Design review of an antibody Fv against an AMP-binding enzyme

The target is an AMP-binding enzyme from Gammaproteobacteria, or possibly one domain of it: KIRGFRIELGEIEEQLATCKGVSDAVVIAREEESGDKRLVAYVTPQSGVTLTPSQLREQLSVRLMESMLPSAFVILDAFPLSANGKLDRKAL

The starting Fv, numbered sequentially along each chain, is: VH: EVQLVESGGNLVQPGGSLRLSCEVSGFNISNYRMSWVRQAPGQGLEWLSIIKISDSTYYAESVKDRFTISRPDSKNTLYLQMNSLRAEDTGTYFCARVASGGVSSADVWGQGTTVTVSS VL: DIQMTQSPSSLSASVGDRVTITCQASQDISDLLNWYQQKPGKAPKLLIYGADTLHTGVSSKFSGSGSGTHFTLTISSLQPEDIATYYCQQGYGLPKSFGGGTKVEIK

Folding the sequences together gives this model.
């Protein structure tokens, strides 16, 4: 759980997927040395689209409570895949 | 041509298990979100589960902890593992492809496979 | 969960009639609403996505409108091949709930 709330990462990912220009999204909860957890969103754009973190945060802020907003947004051309074709979470 | 073909539906006793398959052709299953939807006899559609490109999954409360959606590497096939089956799980099970982008509509459907849970 | 309420649950109309089906969401879902047609014994088929956008290959006799919580599907001239059950589905949240369906028949 993050910031004292139970947060479903898949729901945040789905809301990101509804953002204009987004193809898909992965949200990871990372634990910092302080013991606090932060949400990092990894997002791929639709073909021919340029996305920025500020555009994504703006769109999400209309739909999500502040406690559910990712702390950071990372825009990738494609998600890294393992040899088996699955998402390589370690490479993120 | 894009096609989804479900299989594995059968008669099973309450408490039993069953694995449904959805064989995909015409596209790479890893590039799309995929979903399962069921329909009890004479009833409406019930959304069950989704697996995302990230392999993150979500389940409707009615099947959470009993059903598992998956798509193992190199088979281009979606699965639904169903455990602890109940009479109310009886119905036709459809797999569906979820359209890319922000609409989340199911743009391709299989023909369905029928599961009957009965003593 | 977001509840989707369709009305009517069934209707009968004459060939050539304009038919309107409504769908209401328990919360604002913007324009993230999809419509499906399911003919007897068949899988569902996507008709409309994003409330008002016709899916590729679907007849223009179908149209959709609405935003927020109230949505409609219109069949401009009902024909025998349109006998089916029609479902709305919200694309806003998880689970992606469907409405209860509207069965359309011809008198």
């Amino acid at each position: 759980k993050i910031r004292g709330f139970r947060i479903e990462l898949g729901e945040i990912e789905e809301q990101l997927a509804t953002c204009k220009g987004v193809s898909d999204a992965v949200v990871i909860a990372r634990e910092e040395e302080s013991g606090d957890k932060r949400l990092v969103a990894y997002v791929t754009p639709q073909s021919g689209v340029t996305l920025t973190p500020s555009q994504l945060r703006e769109q999400l802020s209309v739909r999500l409570m502040e406690s559910m907003l990712p702390s950071a947004f990372v825009i990738l051309d494609a998600f890294p895949l393992s040899a088996n074709g699955k998402l390589d979470r370690k490479a993120l | 041509e894009v096609q989804l073909v479900e299989s594995g539906g059968n008669l099973v006793q309450p408490g039993g298990s069953l694995r449904l398959s959805c064989e995909v052709s015409g596209f790479n299953i890893s590039n799309y979100r995929m979903s399962w939807v069921r329909q009890a006899p004479g009833q409406g559609l019930e959304w069950l589960s989704i697996i995302k490109i990230s392999d993150s999954t979500y389940y409707a409360e009615s099947v959470k902890d009993r059903f598992t959606i998956s798509r193992p590497d190199s088979k281009n096939t979606l699965y639904l593992q169903m455990n602890s089956l109940r009479a109310e799980d009886t119905g036709t099970y459809f797999c569906a492809r979820v359209a890319s982008g922000g609409v989340s509509s199911a743009d391709v459907w299989g023909q369905g496979t029928t599961v009957t849970v009965s003593s | 969960d977001i509840q989707m309420t369709q009305s009517p649950s069934s209707l009968s109309a004459s060939v050539g009639d304009r038919v309107t089906i409504t769908c209401q969401a328990s919360q604002d879902i913007s324009d993230l609403l999809n419509w499906y047609q399911q003919k007897p014994g068949k899988a569902p088929k996507l008709l409309i996505y994003g409330a008002d956008t016709l899916h590729t290959g679907v007849s223009s006799k179908f149209s959709g409108s609405g935003s927020g919580t109230h949505f409609t599907l219109t069949i401009s001239s009902l024909q025998p091949e349109d006998i089916a059950t029609y479902y709305c589905q919200q694309g806003y949240g998880l689970p992606k709930s469907f409405g209860g369906g509207t069965k359309v028949e011809i008198k």

All structures and effects on binding described here are computed, not measured.

The first step changes VL Lys96 to His. The lysine lies against target Glu14 and forms a salt bridge with it. The His96 form is predicted to perform worse than the starting Fv, which remains the working design. No reliable bound structure emerges, but a shorter, mostly uncharged histidine is probably a poor partner for the glutamate.

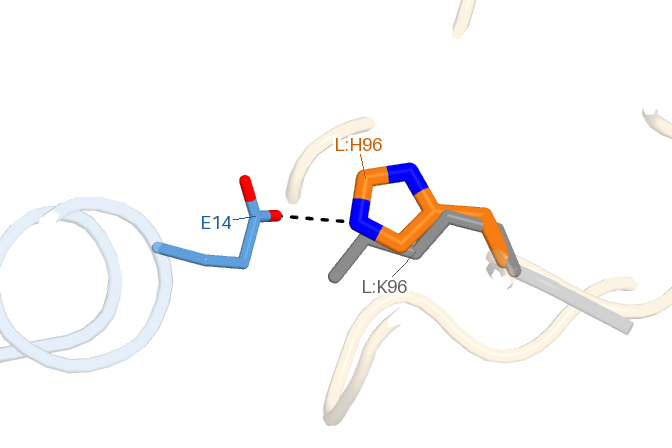
VL Lys96 to His, with the old side chain in gray, the new one in orange and target Glu14 in blue. The close-ups each come from a single predicted structure, whose polar contacts are dashed; only those that persist from model to model count as bonds in the text.

Next comes VH Val103 to Arg, in CDR-H3, where the valine has no consistent contact with the target. The modelled interaction is far stronger, and the mutation enters the working design. The arginine hydrogen bonds to the backbone of target Thr18, and VH Ser100 gains a hydrogen bond to target Asp24. A long donor side chain seems to anchor the loop where valine could not.

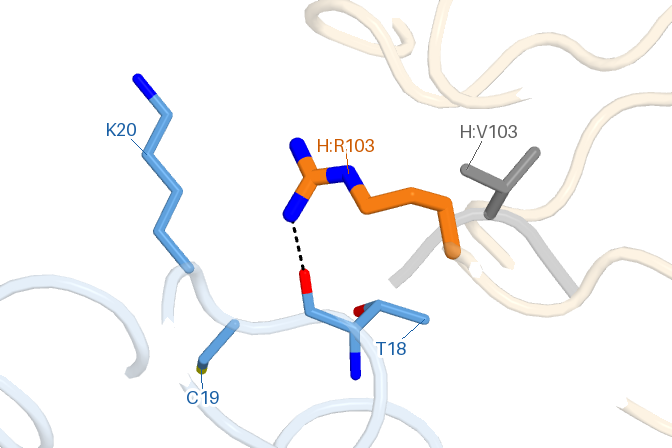
VH Val103 to Arg, with target Thr18, Cys19 and Lys20.

VH Arg33 to Trp replaces a CDR-H1 residue that also forms a salt bridge with target Glu14. The change is predicted to hurt binding badly, so Arg33 stays. The complex cannot be modelled with confidence; the lost charge and the bulky ring are both plausible causes.

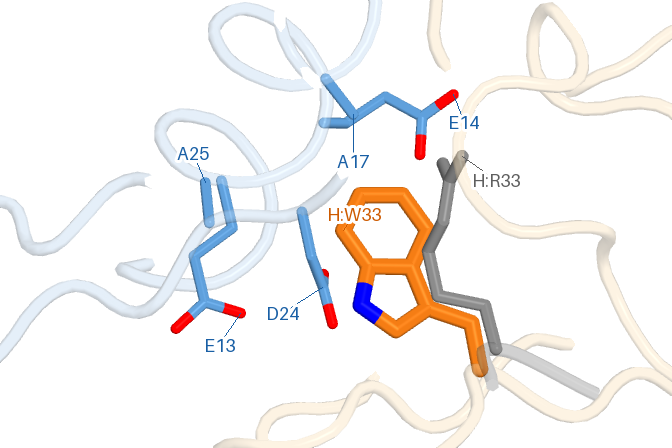
VH Arg33 to Trp, with target Glu13, Glu14, Ala17 and Asp24.

VL Leu94 to Ala shortens a CDR-L3 side chain resting on target Glu11 and Glu14. Given this mutation, the Fv will likely bind much worse, and Leu94 is retained. The variant's placement on the target is uncertain, but alanine is presumably too small to cover the nonpolar stems of those glutamates.

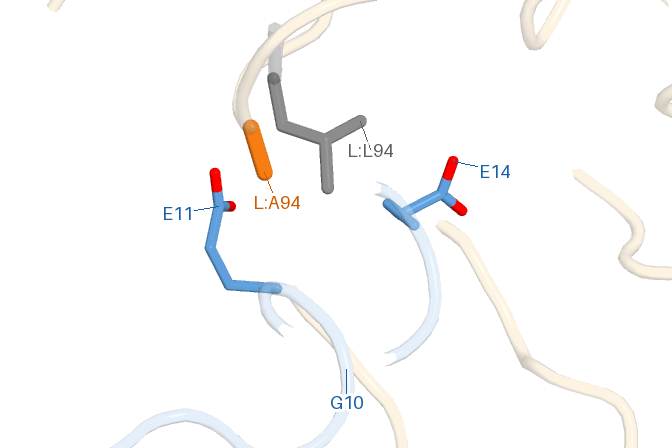
VL Leu94 to Ala, with target Gly10, Glu11 and Glu14.

In CDR-H2, VH Lys52 to Ser replaces a residue that touches target Gly10 and forms a salt bridge with Glu14. The Ser52 form performs better in the prediction and becomes the working design. The serine hydrogen bonds to target Glu13. With VH Arg33 and VL Lys96 available to pair with target Glu14, this lysine may be dispensable, and a small hydroxyl may fit more easily against the helix.

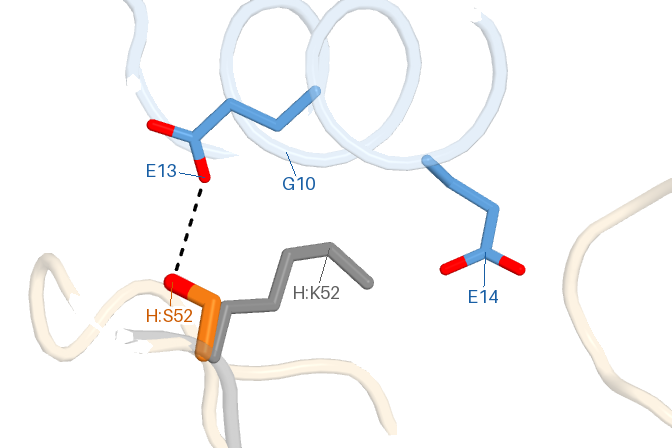
VH Lys52 to Ser, with target Gly10, Glu13 and Glu14.

VH Ser54 to Gly follows. The serine hydrogen bonds to target Glu13, sits against Val26 and uses its backbone to bond to Arg89. The computed interaction roughly matches that of the working design, which keeps Ser54. Glycine preserves only the backbone bond, suggesting that the side-chain contacts add little on balance.

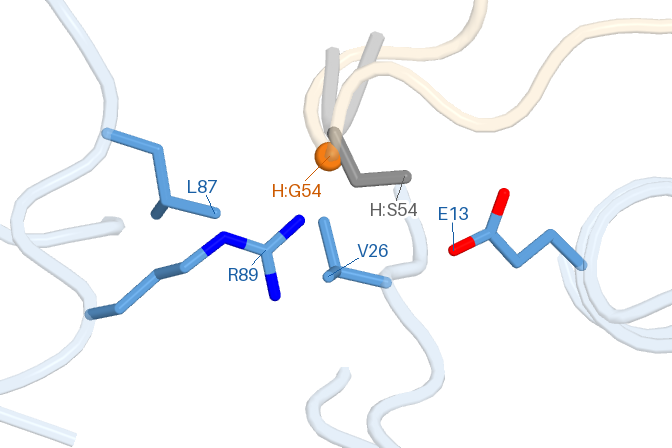
VH Ser54 to Gly, with target Glu13, Val26 and Arg89.

VH Asn31 to Gln lengthens a CDR-H1 residue that only grazes target Asp24 and Leu81. The change is predicted to help binding and is carried forward. Glutamine settles against target Leu81, probably because its extra methylene closes the gap to that loop.

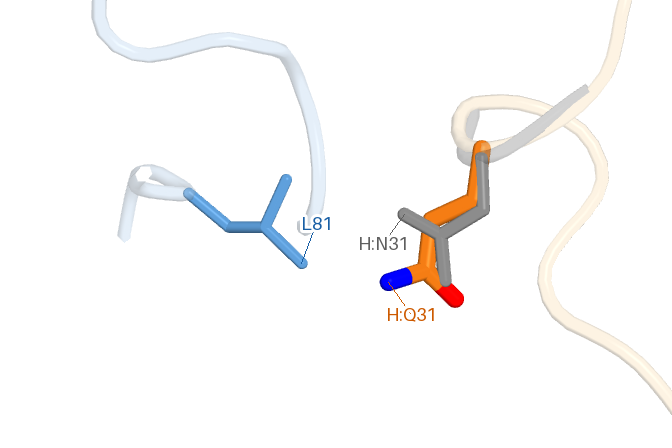
VH Asn31 to Gln, with target Leu81.

VH Ile53 to Leu reshapes a side chain in contact with target Asp24. The Fv will likely bind about as well as before, so Ile53 stays. Leucine reaches target Val26 and Phe79 as well as Asp24, but hydrogen bonds are lost from VH Asn28 to the target's Gly85 backbone and from the VH Ser54 backbone to target Arg89. The gains and losses may cancel.

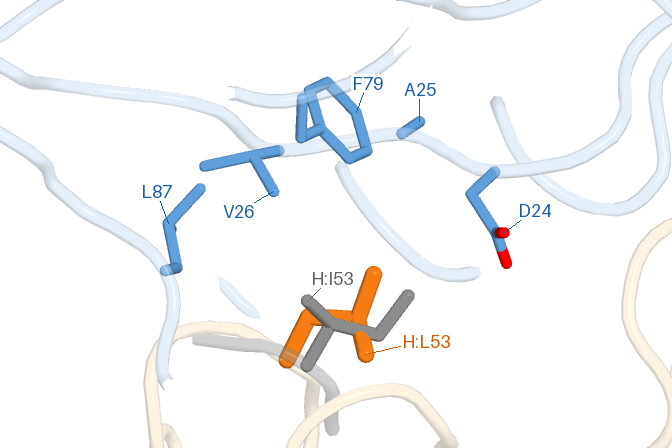
VH Ile53 to Leu, with target Asp24, Val26 and Phe79.

VL Leu94 to Asn puts an amide in place of the leucine, which at this stage leans on target Glu14. The Asn94 form is predicted to perform far worse and is dropped. Asparagine hardly meets the glutamate. Since it is close to leucine in size, nonpolar character appears to matter here along with bulk.

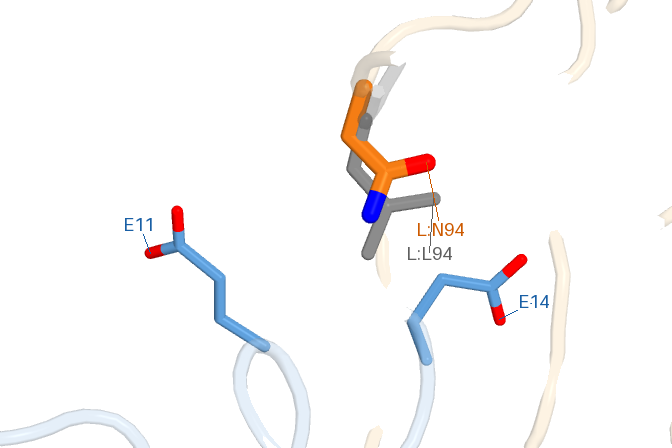
VL Leu94 to Asn, with target Glu11 and Glu14.

VL Leu94 to Asp exchanges the same contact with target Glu14 for an acidic side chain. The modelled interaction is far weaker, and leucine again stays. The aspartate sits close to that glutamate, which loses its hydrogen bond from VH Ser104 and its packing with VL Lys96. Charge repulsion probably compounds the loss of leucine's nonpolar surface.

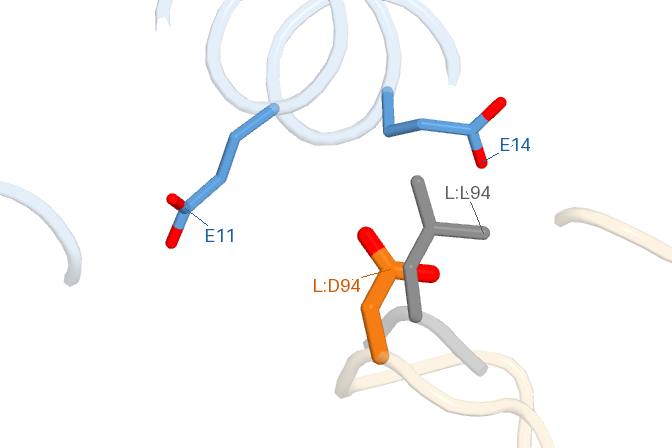
VL Leu94 to Asp, with target Glu11 and Glu14.

VH Thr57 to Ile alters a CDR-H2 position with no lasting target contact. The change is predicted to be about neutral and is not adopted. Isoleucine does not engage the target either, which likely explains the result.

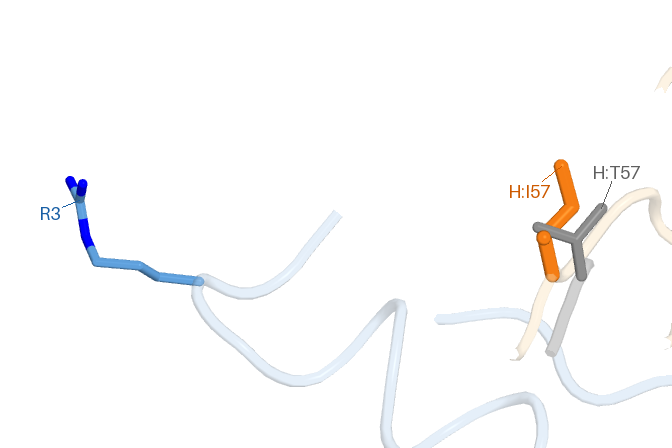
VH Thr57 to Ile, with target Arg3.

In CDR-H3, VH Ser104 to Glu replaces a hydrogen-bond partner of target Glu14. The Fv is expected to bind worse, so Ser104 remains. The new glutamate touches target Thr18, and VL Tyr92 gains a hydrogen bond to target Arg63. However, a negative charge now lies beside target Glu14, and trading a hydrogen bond for repulsion seems to outweigh those gains.

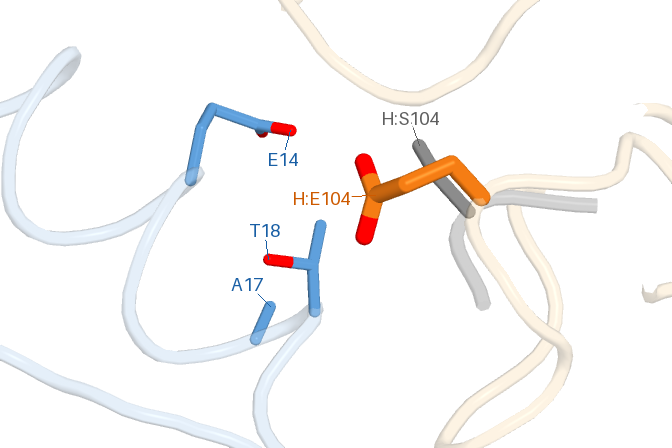
VH Ser104 to Glu, with target Glu14, Ala17 and Thr18.

VH Arg103 to Trp swaps out the side chain bonded to the backbone of target Thr18. The Trp103 form is computed to perform worse, and the working design keeps arginine. Tryptophan only brushes target Gln46. VH Ile53 picks up target Phe79, but VH Asn28 loses its bond to target Gly85 and VH Gln31 leaves target Leu81. Position 103 appears to need arginine's flexible, polar reach more than size alone.

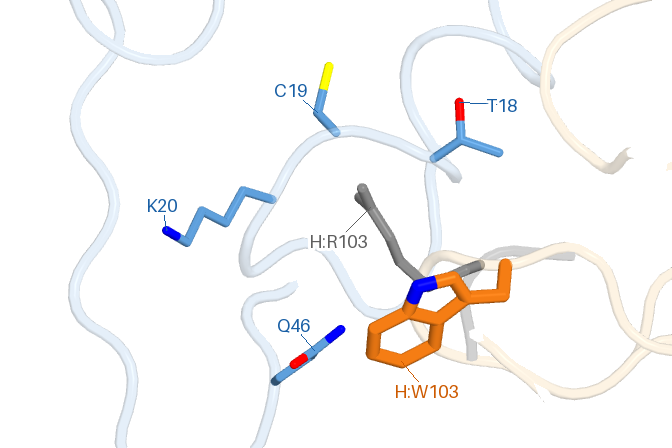
VH Arg103 to Trp, with target Thr18, Lys20 and Gln46.

VH Ser30 to Asp adds a charge where the serine rests against target Lys86. The predicted interaction is on a par with that of the working design, and Ser30 stays. Aspartate keeps the contact and adds a salt bridge to the lysine, whose benefit may be offset by the cost of stripping water from both charges.

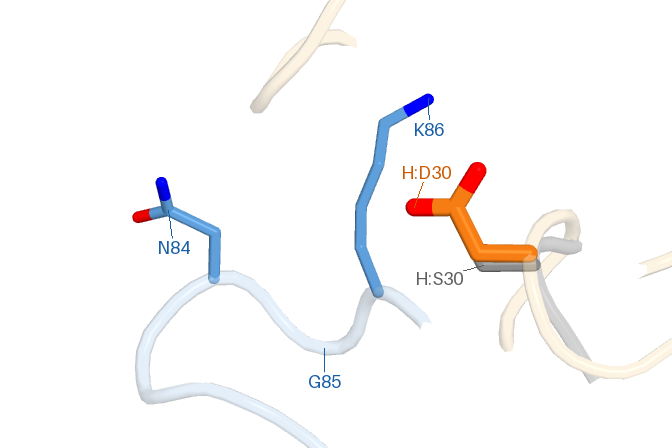
VH Ser30 to Asp, with target Asn84, Gly85 and Lys86.

VH Ser56 to Ala removes the hydroxyl from a residue that skims target Arg6, Gly10 and Glu13. The change is essentially neutral for modelled binding and is left out. Alanine still lightly touches target Gly10 and Glu13, so the hydroxyl seems to contribute little.

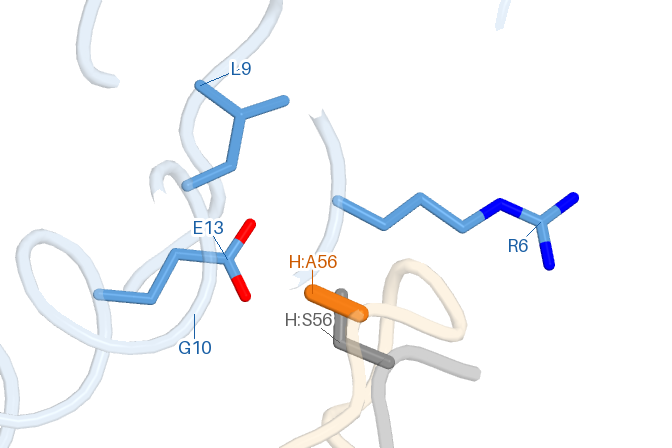
VH Ser56 to Ala, with target Arg6, Gly10 and Glu13.

VH Tyr58 to Leu replaces a CDR-H2 ring in marginal contact with target Glu11. The Fv is expected to bind better, and Leu58 joins the working design. Leucine fits against target Gly10 and Glu11, plausibly using the space that glycine leaves on the helix surface. Elsewhere, VH Gln31 leaves target Leu81 and takes over from VH Asn28 in bonding to the target's Gly85 backbone. VH Ile53 gains target Phe79, VH Ser54 loses its backbone bond to target Arg89, and VL Lys96 nears the like charge of target Arg63. The benefit may therefore not be purely local.

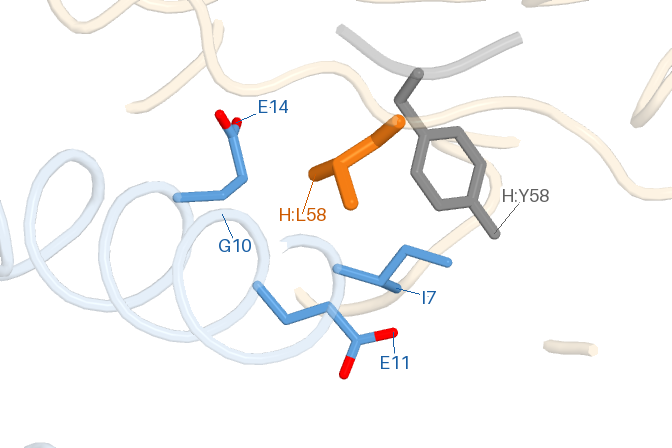
VH Tyr58 to Leu, with target Ile7, Gly10, Glu11 and Glu14.

VH Ile50 to Thr introduces a hydroxyl where isoleucine just reaches target Glu14. The Fv will likely bind no differently, and Ile50 is kept. Threonine's contact with the glutamate is equally faint. VH Asn28 regains its bond to target Gly85 and VL Lys96 moves clear of target Arg63, while VH Ile53 loses target Asp24; these shifts may balance out.

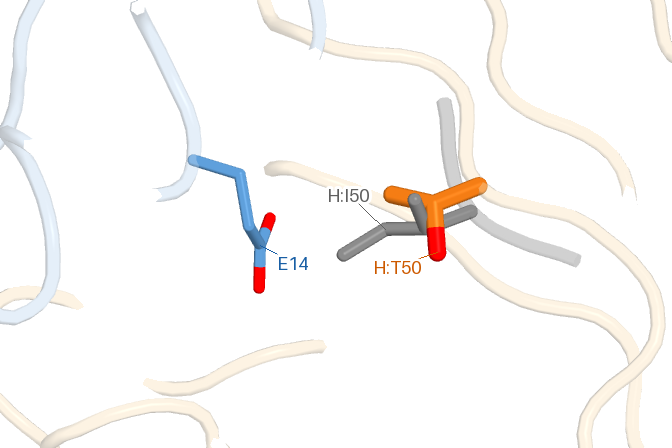
VH Ile50 to Thr, with target Glu14.

The best design overall carries four VH mutations: Asn31 to Gln, Lys52 to Ser, Tyr58 to Leu and Val103 to Arg. It is predicted to bind far better than the starting Fv, with a confidently modelled interface.

Its sequence is: VH: EVQLVESGGNLVQPGGSLRLSCEVSGFNISQYRMSWVRQAPGQGLEWLSIISISDSTLYAESVKDRFTISRPDSKNTLYLQMNSLRAEDTGTYFCARVASGGRSSADVWGQGTTVTVSS VL: DIQMTQSPSSLSASVGDRVTITCQASQDISDLLNWYQQKPGKAPKLLIYGADTLHTGVSSKFSGSGSGTHFTLTISSLQPEDIATYYCQQGYGLPKSFGGGTKVEIK

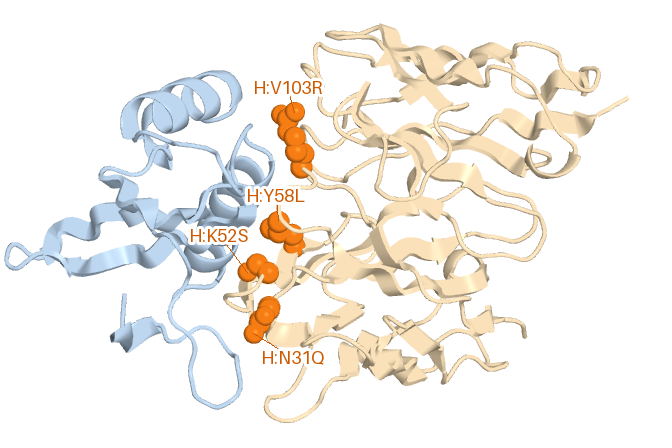
The final complex, with the target in pale blue, the Fv in pale orange and the side chains that differ from the start as orange spheres.

The predictions favor a binder built around target Glu14, with positive partners at VH Arg33 and VL Lys96 and a small neutral residue at VH Ser104. Along the same target helix, they favor leucines at VL 94 and VH 58 for packing around Gly10 and Glu11, a small hydrogen-bonding side chain at VH 52 for Glu13, and a long donor at VH 103 for the Thr18 backbone. At VH 31, glutamine is preferred to the shorter asparagine for reaching the target loop that holds Leu81 and Gly85.

They disfavor acidic residues beside target Glu14, smaller or polar replacements for VL Leu94, and the aromatic substitutions tried at VH Arg33, VH Arg103 and VL Lys96. VH positions 30, 50, 53, 54, 56 and 57 each tolerate the one mutation tried, without clear gain. A salt bridge alone is a poor guide here: adding one at VH 30 leaves predicted binding about the same, while giving one up for serine at VH 52 improves it.